# An antibody Fv against the IIB subunit of an ascorbate transporter

The surface we are looking at is made of short loops, the edges of strands and neighbouring helices, with an arginine on one loop and a row of glutamates along one helix. It belongs to PTS ascorbate transporter subunit IIB from Aerococcus christensenii. Every structure and binding effect here is a model's educated guess, and none has been measured.

Here is the target: MLKIVAACGNGMGSSLMVKLKIESVCQEMGIDAHIDHMSIGDAKNVYRNYDIIICSQALLHNFSQLENIKVIGLRNLLSTEEIKEKFIENDIK

And here is our starting Fv: VH: EVQLVQSGAEVKKPGESLRISCKGSGYTFTKFYIEWVRQMPGKGLEWMGDIYPKFSRKTYSPSFQGHVTISADKSISTAYLQWSSLKASDTAMYYCARDYEENPYAFEYWGQGTLVTVSS VL: DIVMTQTPLSLPVTPGEPASISCKSSQSLFREDIGKYDLTWYLQKPGQSPQLLIYWASKRFSGVPDRFSGSGSGTDFTLKISRVEAEDVGVYYCQNYIDGLATFGQGTKLEIK

The two are predicted to dock like this:
Amino acid sequence: MLKIVAACGNGMGSSLMVKLKIESVCQEMGIDAHIDHMSIGDAKNVYRNYDIIICSQALLHNFSQLENIKVIGLRNLLSTEEIKEKFIENDIK
Amino acid sequence: EVQLVQSGAEVKKPGESLRISCKGSGYTFTKFYIEWVRQMPGKGLEWMGDIYPKFSRKTYSPSFQGHVTISADKSISTAYLQWSSLKASDTAMYYCARDYEENPYAFEYWGQGTLVTVSS
Amino acid sequence: DIVMTQTPLSLPVTPGEPASISCKSSQSLFREDIGKYDLTWYLQKPGQSPQLLIYWASKRFSGVPDRFSGSGSGTDFTLKISRVEAEDVGVYYCQNYIDGLATFGQGTKLEIK
Repeated sequence: MLKIVAACGNGMGSSLMVKLKIESVCQEMGIDAHIDHMSIGDAKNVYRNYDIIICSQALLHNFSQLENIKVIGLRNLLSTEEIKEKFIENDIK
Repeated sequence: EVQLVQSGAEVKKPGESLRISCKGSGYTFTKFYIEWVRQMPGKGLEWMGDIYPKFSRKTYSPSFQGHVTISADKSISTAYLQWSSLKASDTAMYYCARDYEENPYAFEYWGQGTLVTVSS
Repeated sequence: DIVMTQTPLSLPVTPGEPASISCKSSQSLFREDIGKYDLTWYLQKPGQSPQLLIYWASKRFSGVPDRFSGSGSGTDFTLKISRVEAEDVGVYYCQNYIDGLATFGQGTKLEIK
């Protein structure tokens, strides 16, 4: 089971909406995943518990020093099409 | 060096078809969006739409939906803008641009432009 | 649909003097997912393609002289040139990319008088 965290720069409401979109994509693609949501700062503190961090492309630099984790940036965080494309690009199964 | 090189100027008649090109070099073409921008003579910039070349996913401005076709051939790092039947009102300069990795809502690199003239 | 309104549309300036260009949007340009304003400034010099000047409302793009500065929040944004030089002549555009659609202001033509 994959462990995924949606990380947002401002407001927990934004990260919740991203989490719900990721859940929808995982169900459609048949991916067994657990999705959490939190702030950028919290995600940096607990990233060892996760396989994947998903955030805005504009915020990728916040995670540049982390190792042994896949970090995916989105241009439109609410686009299921883009999320699926990024999953394919990164071999998420 | 990142470059976007566009095809040359075109002089066409109404009703003719046209495809203009934008070739990207100096970067991984499939990693970035290509944006198309129209500038009518003496007028401002108008965003027409974009494409993510790896998946050919397109977005059109409502003003241009159904009037042009955006496409890409990632094997030759080239994006296209196409009309099936040109109108005189399509006379304009057309730019391609690439988004900025640090801010994907800004356009970092611009092609030199392709002047399209449609007249009888 | 976001409407971007620039003022003035034409700005004659004496070299060495300051210039100020306003850009107003019909709705807030704040991106909650990022915590920044989605407002970008370009310069199109005569006969050239546009070039990026400022993004996130106030951050200068690499190589842009520090006489250029951007400010603003919400719906009201300003580009300032502290001392206009001859090479600054051209048309300035503000732009946002909200809701998956890019929108430009109508442009401000800066000229030397």

Binder residues carry HC or LC, for heavy or light chain, and unlabelled residues are the target's. Numbering runs sequentially along each chain, without an antibody scheme.

At the outset, HC E35 and HC D50 form salt bridges with R75, while HC Y33, HC P104, HC Y105 and LC Y97 lie against it. CDR-H2 covers the helix bearing E85 and E89, and CDR-L1 reaches G9, N10 and A58. We compare each design with the incumbent, the best so far.

## Around R75

When we introduce Y to W at HC position 33 and Y to F at HC position 100, the predicted complex is weaker. HC W33 still rests on R75, and HC F100 only grazes Q57, as the tyrosine did. HC R57 even gains a hydrogen bond to S79 and a salt bridge with E81, so the contacts don't explain the loss.

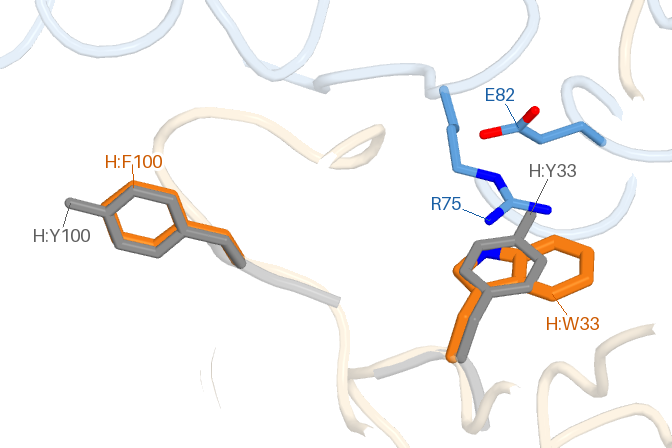
HC Y to W at 33 and Y to F at 100 near R75 and E82, with old side chains gray, new ones orange and target residues blue. Dashes in these pictures mark polar contacts in a single prediction; only those that persist from model to model count as bonds in the text.

Our model estimates that Y to P at HC position 105, with Y to R at LC position 97, greatly diminishes binding. Both tyrosines lay against R75 and hydrogen-bonded to it, HC Y105 through the target's backbone. Now no reliable pose emerges. Losing both rings while bringing a positive charge beside an arginine is a plausible cause.

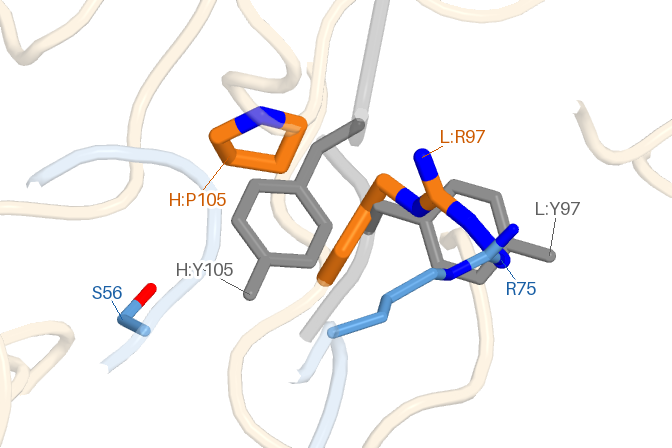
LC Y to R at 97 and HC Y to P at 105, with S56 and R75.

## The light chain, N10 and A58

Here E to D at LC position 32, with D to N at LC position 99, raises predicted binding. LC E32 met N10 backbone to backbone, whereas the shorter aspartate hydrogen-bonds to both N10 and S14. Position 99 has no lasting contact either way. The new bonds may help, but we can't divide the credit, and both mutations enter the incumbent.

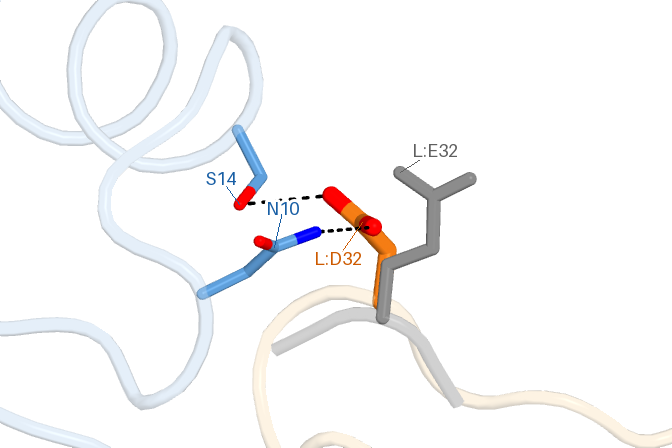
LC E to D at 32, beside N10 and S14.

With D to W at HC position 50 and I to F at LC position 34, the modelled hold on the target loosens sharply. The model cannot place this binder with confidence. HC D50 supplied a salt bridge to R75, and LC I34 sat against S56 and A58. We have removed a charge partner and added bulk at both sites, and either could be responsible.

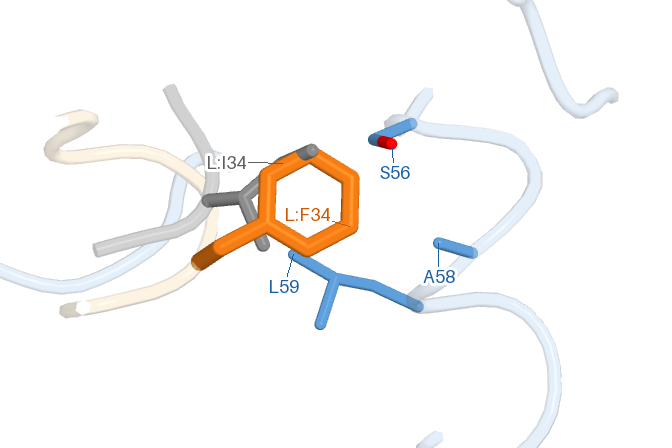
LC I to F at 34, with S56, A58 and L59.

## The glutamate helix and the N10 loop

When Y to E at HC position 33 comes in with F to L at HC position 55, the computed complex is far weaker. HC Y33 lay on R75 and HC F55 on E85 and I88; without them, no dependable pose appears. An acid near arginine sounds attractive, but R75 already has acidic partners, and a flat ring may serve it better.

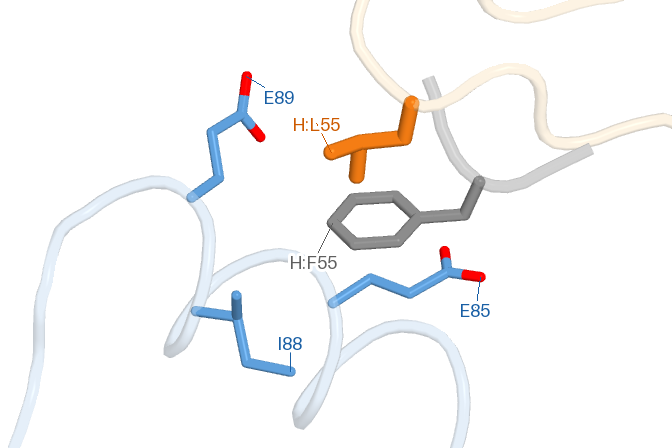
HC F to L at 55, facing E85, I88 and E89.

Our model estimates that E to T at HC position 101, with D to L at LC position 32, cuts binding severely. The backbone hydrogen bond from HC 101 to Q57 fades to a faint touch. Leucine's side chain cannot hydrogen-bond, and it merely brushes C8, N10, G11 and S14. HC P104 gains contact with A58, apparently too little to compensate.

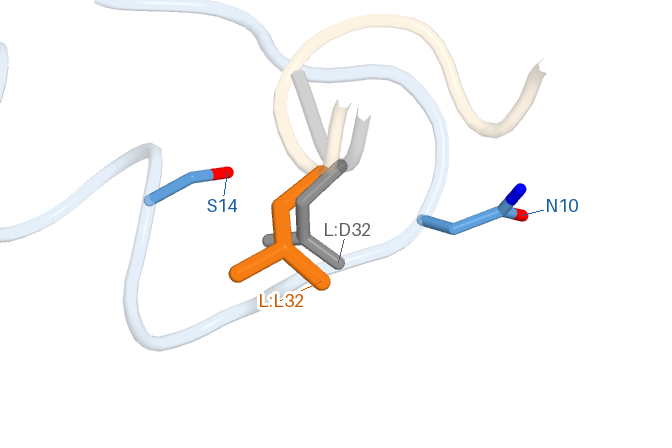
LC D to L at 32, near N10 and S14.

Here Y to W at HC position 52, with D to S at LC position 32, lowers predicted binding steeply. HC Y52 hydrogen-bonded to K86 and E89, while tryptophan, lacking the hydroxyl, hardly reaches the helix. The serine only skims N10, without the aspartate's bonds. HC P104 again meets A58 and HC E101 loses its bond to Q57, suggesting a shift across the interface.

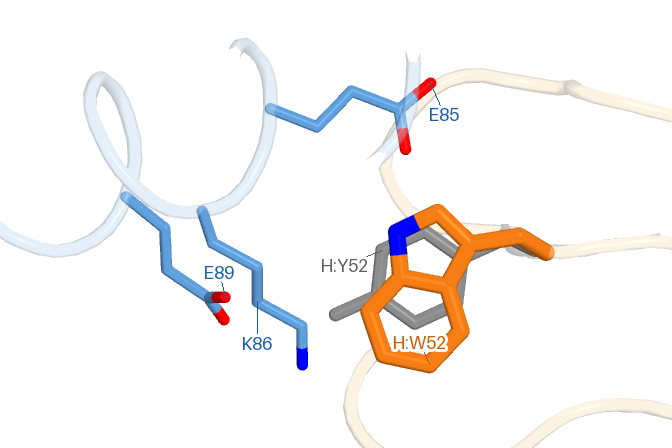
HC Y to W at 52, with E85, K86 and E89.

## CDR-H3, R75 and the adjoining helix

With P to G at HC position 104 and Y to L at LC position 97, the predicted hold becomes much looser. Proline pressed on Q57 and R75, which glycine scarcely touches. Leucine still lies against R75 but loses the hydrogen bond. HC Y105 picks up S56 and A58, while HC E101 lets go of Q57. Glycine may also leave the loop too flexible.

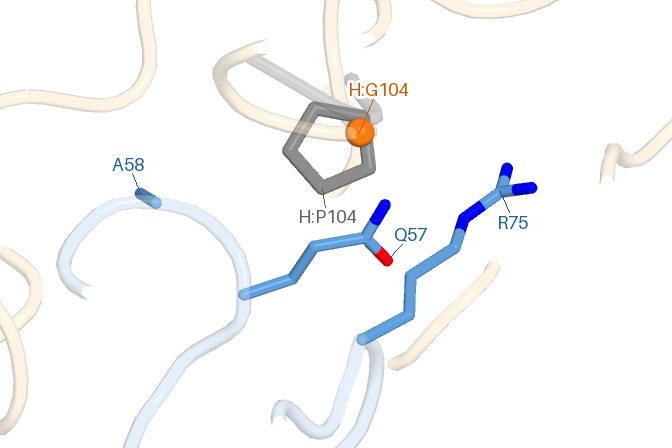
HC P to G at 104, with Q57, A58 and R75.

When we introduce Y to L at HC position 33 and Y to S at HC position 105, the modelled complex is much weaker. Both rings flanked R75, and HC Y105 also bonded to its backbone. No convincing pose remains, perhaps because neither replacement offers a broad face for the arginine.

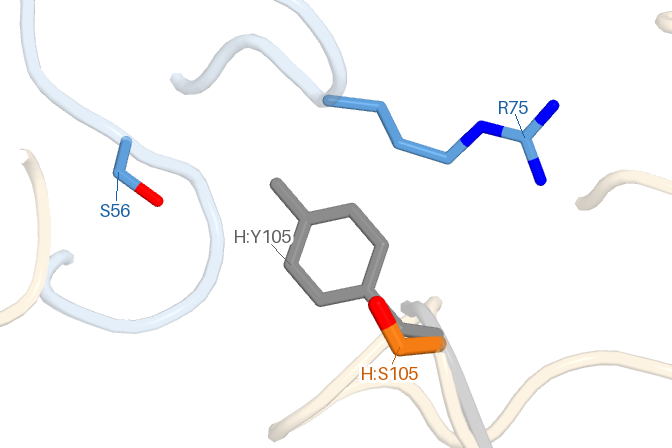
HC Y to S at 105, laid onto the earlier design's pose, with S56 and R75.

Our model estimates that E to F at HC position 35, with Y to Q at HC position 105, greatly reduces binding. Phenylalanine touches R75 but cannot replace the salt bridge, and glutamine keeps almost none of the tyrosine's contact. HC D50 loses its own salt bridge too, and LC I34 leaves S56. The residues around R75 seem to depend on one another.

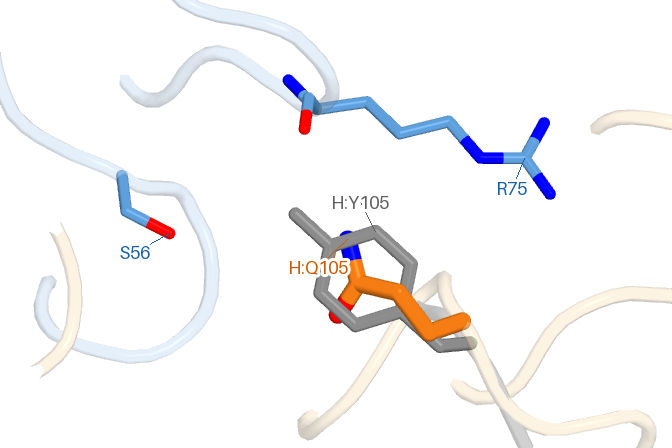
HC Y to Q at 105, near S56 and R75.

Here F to K at HC position 55, with P to E at HC position 104, sharply lowers expected binding. The model finds no trustworthy pose. The old residues offered nonpolar surfaces, HC F55 to E85 and I88, and HC P104 to Q57 and R75. Although the new charges look complementary to the target, burying them may cost more than they return.

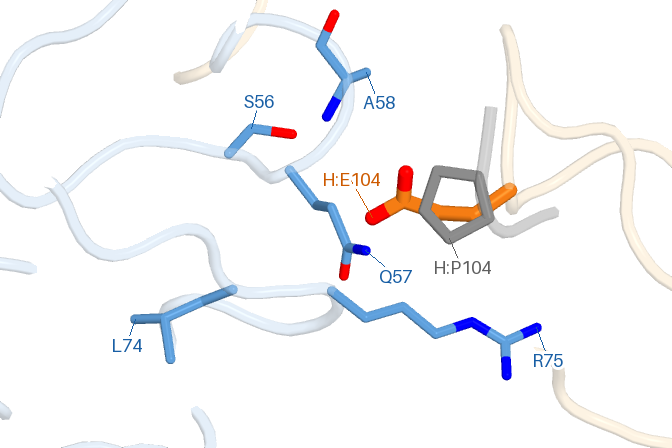
HC P to E at 104, among S56, Q57, A58, L74 and R75.

With Y to T at HC position 33 and F to H at HC position 55, the computed hold slackens greatly. Threonine still touches R75. Histidine keeps E85 and bonds to E89, but gives up I88. HC K54 gains a salt bridge with E89, while HC Y52 loses its bond to E89 and HC E101 its bond to Q57. New polar contacts apparently don't repay these losses.

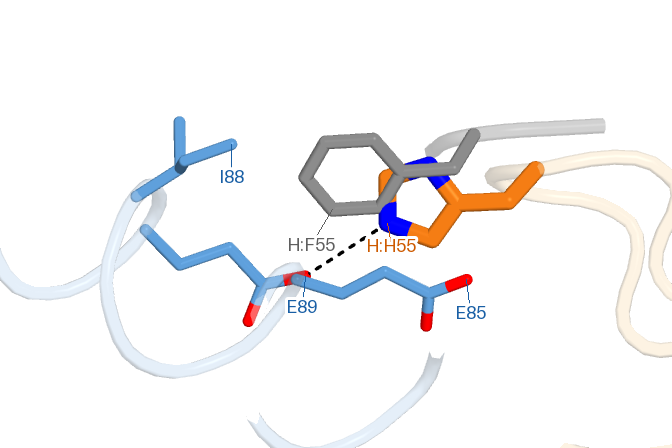
HC F to H at 55, with E85, I88 and E89.

## The rim of the interface

When E to D at HC position 102 is introduced with D to E at LC position 32, the predicted complex is about as tight as the incumbent. Either acid at HC 102 only grazes A58. LC 32 trades its bonds to N10 and S14 for the original backbone bond with N10. So either acid seems acceptable there, and we should be wary of crediting the earlier gain to aspartate alone. The incumbent stays.

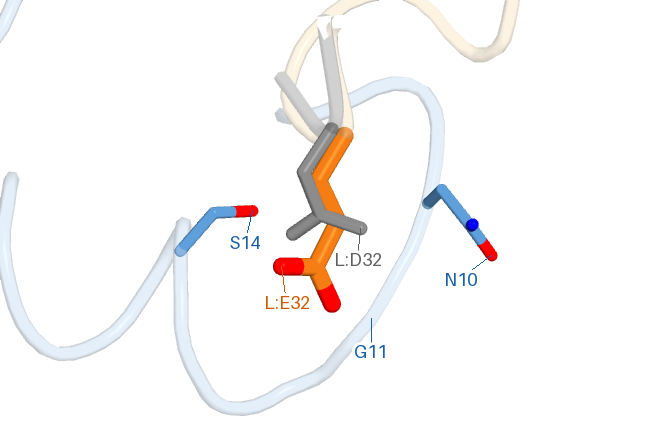
LC D to E at 32, with N10, G11 and S14.

Our model estimates that I to V at LC position 34, with G to D at LC position 100, boosts binding. Valine keeps A58 and exchanges S56 for L59, a natural hydrophobic partner. The glycine had no lasting contact, whereas aspartate rests against N76 and hydrogen-bonds to it. Either could contribute, and both are carried forward.

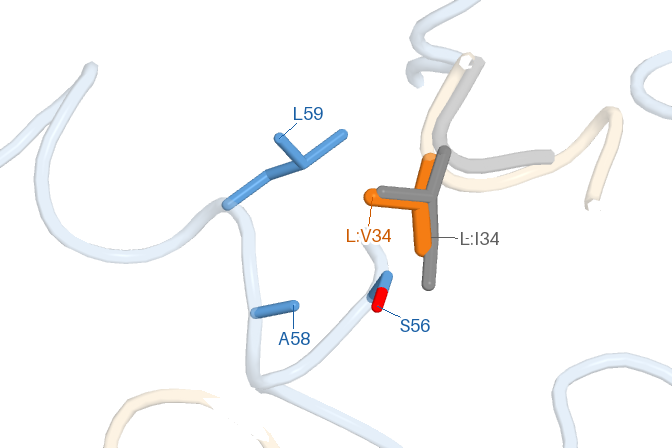
LC I to V at 34, with S56, A58 and L59.

Here K to G at HC position 54, with E to Y at HC position 102, raises predicted binding. Glycine gives up the lysine's contact with E89, but HC K31 now lies against that glutamate and forms a salt bridge. At HC 102, an acid that hardly touched A58 becomes a ring resting on H61. That added surface may help, and we keep the pair.

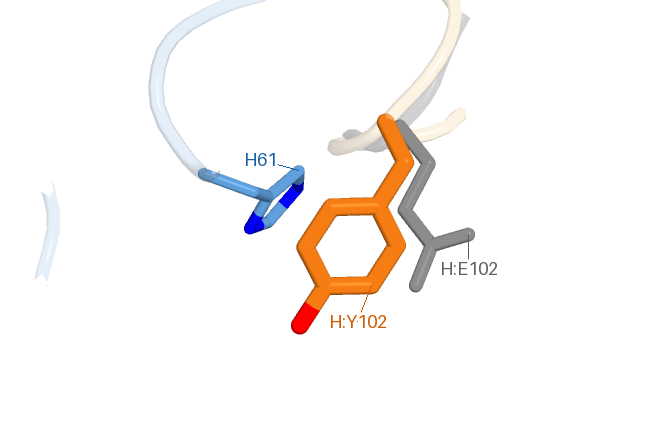
HC E to Y at 102, beside H61.

## The whole interface

That design is the best overall, with a confidently modelled interface and far stronger predicted binding than the start: VH: EVQLVQSGAEVKKPGESLRISCKGSGYTFTKFYIEWVRQMPGKGLEWMGDIYPGFSRKTYSPSFQGHVTISADKSISTAYLQWSSLKASDTAMYYCARDYEYNPYAFEYWGQGTLVTVSS VL: DIVMTQTPLSLPVTPGEPASISCKSSQSLFRDDVGKYDLTWYLQKPGQSPQLLIYWASKRFSGVPDRFSGSGSGTDFTLKISRVEAEDVGVYYCQNYINDLATFGQGTKLEIK

It carries HC G54 and Y102, and LC D32, V34, N99 and D100. HC D99 also forms a salt bridge with R75 in this model, while LC D32 is no longer among the main contacts.

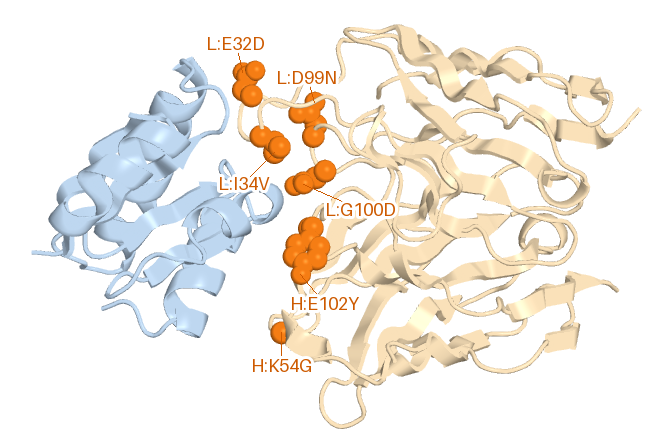
The final complex, with target pale blue, binder pale orange and side chains that differ from the start as orange spheres.

So what does this target want? Mutations came in pairs, so our reading of single positions is tentative. Above all, the predictions favor enclosing R75 with acids at HC 35, 50 and 99, tyrosines at HC 33, HC 105 and LC 97, and proline at HC 104. Along the helix they favor tyrosine at HC 52 for hydrogen bonding and phenylalanine at HC 55 to cover I88, with HC K31 and HC R57 pairing with glutamates. The backbone bond from HC E101 to Q57 also seems worth preserving.

At the rim they favor an acid at LC 32, a compact hydrophobic residue at LC 34, aspartate at LC 100 for N76, and an aromatic ring at HC 102 for H61. They argue against stripping away the rings around R75, swapping its acidic partners for bulky aromatics, or putting charges where proline and phenylalanine lie against the target.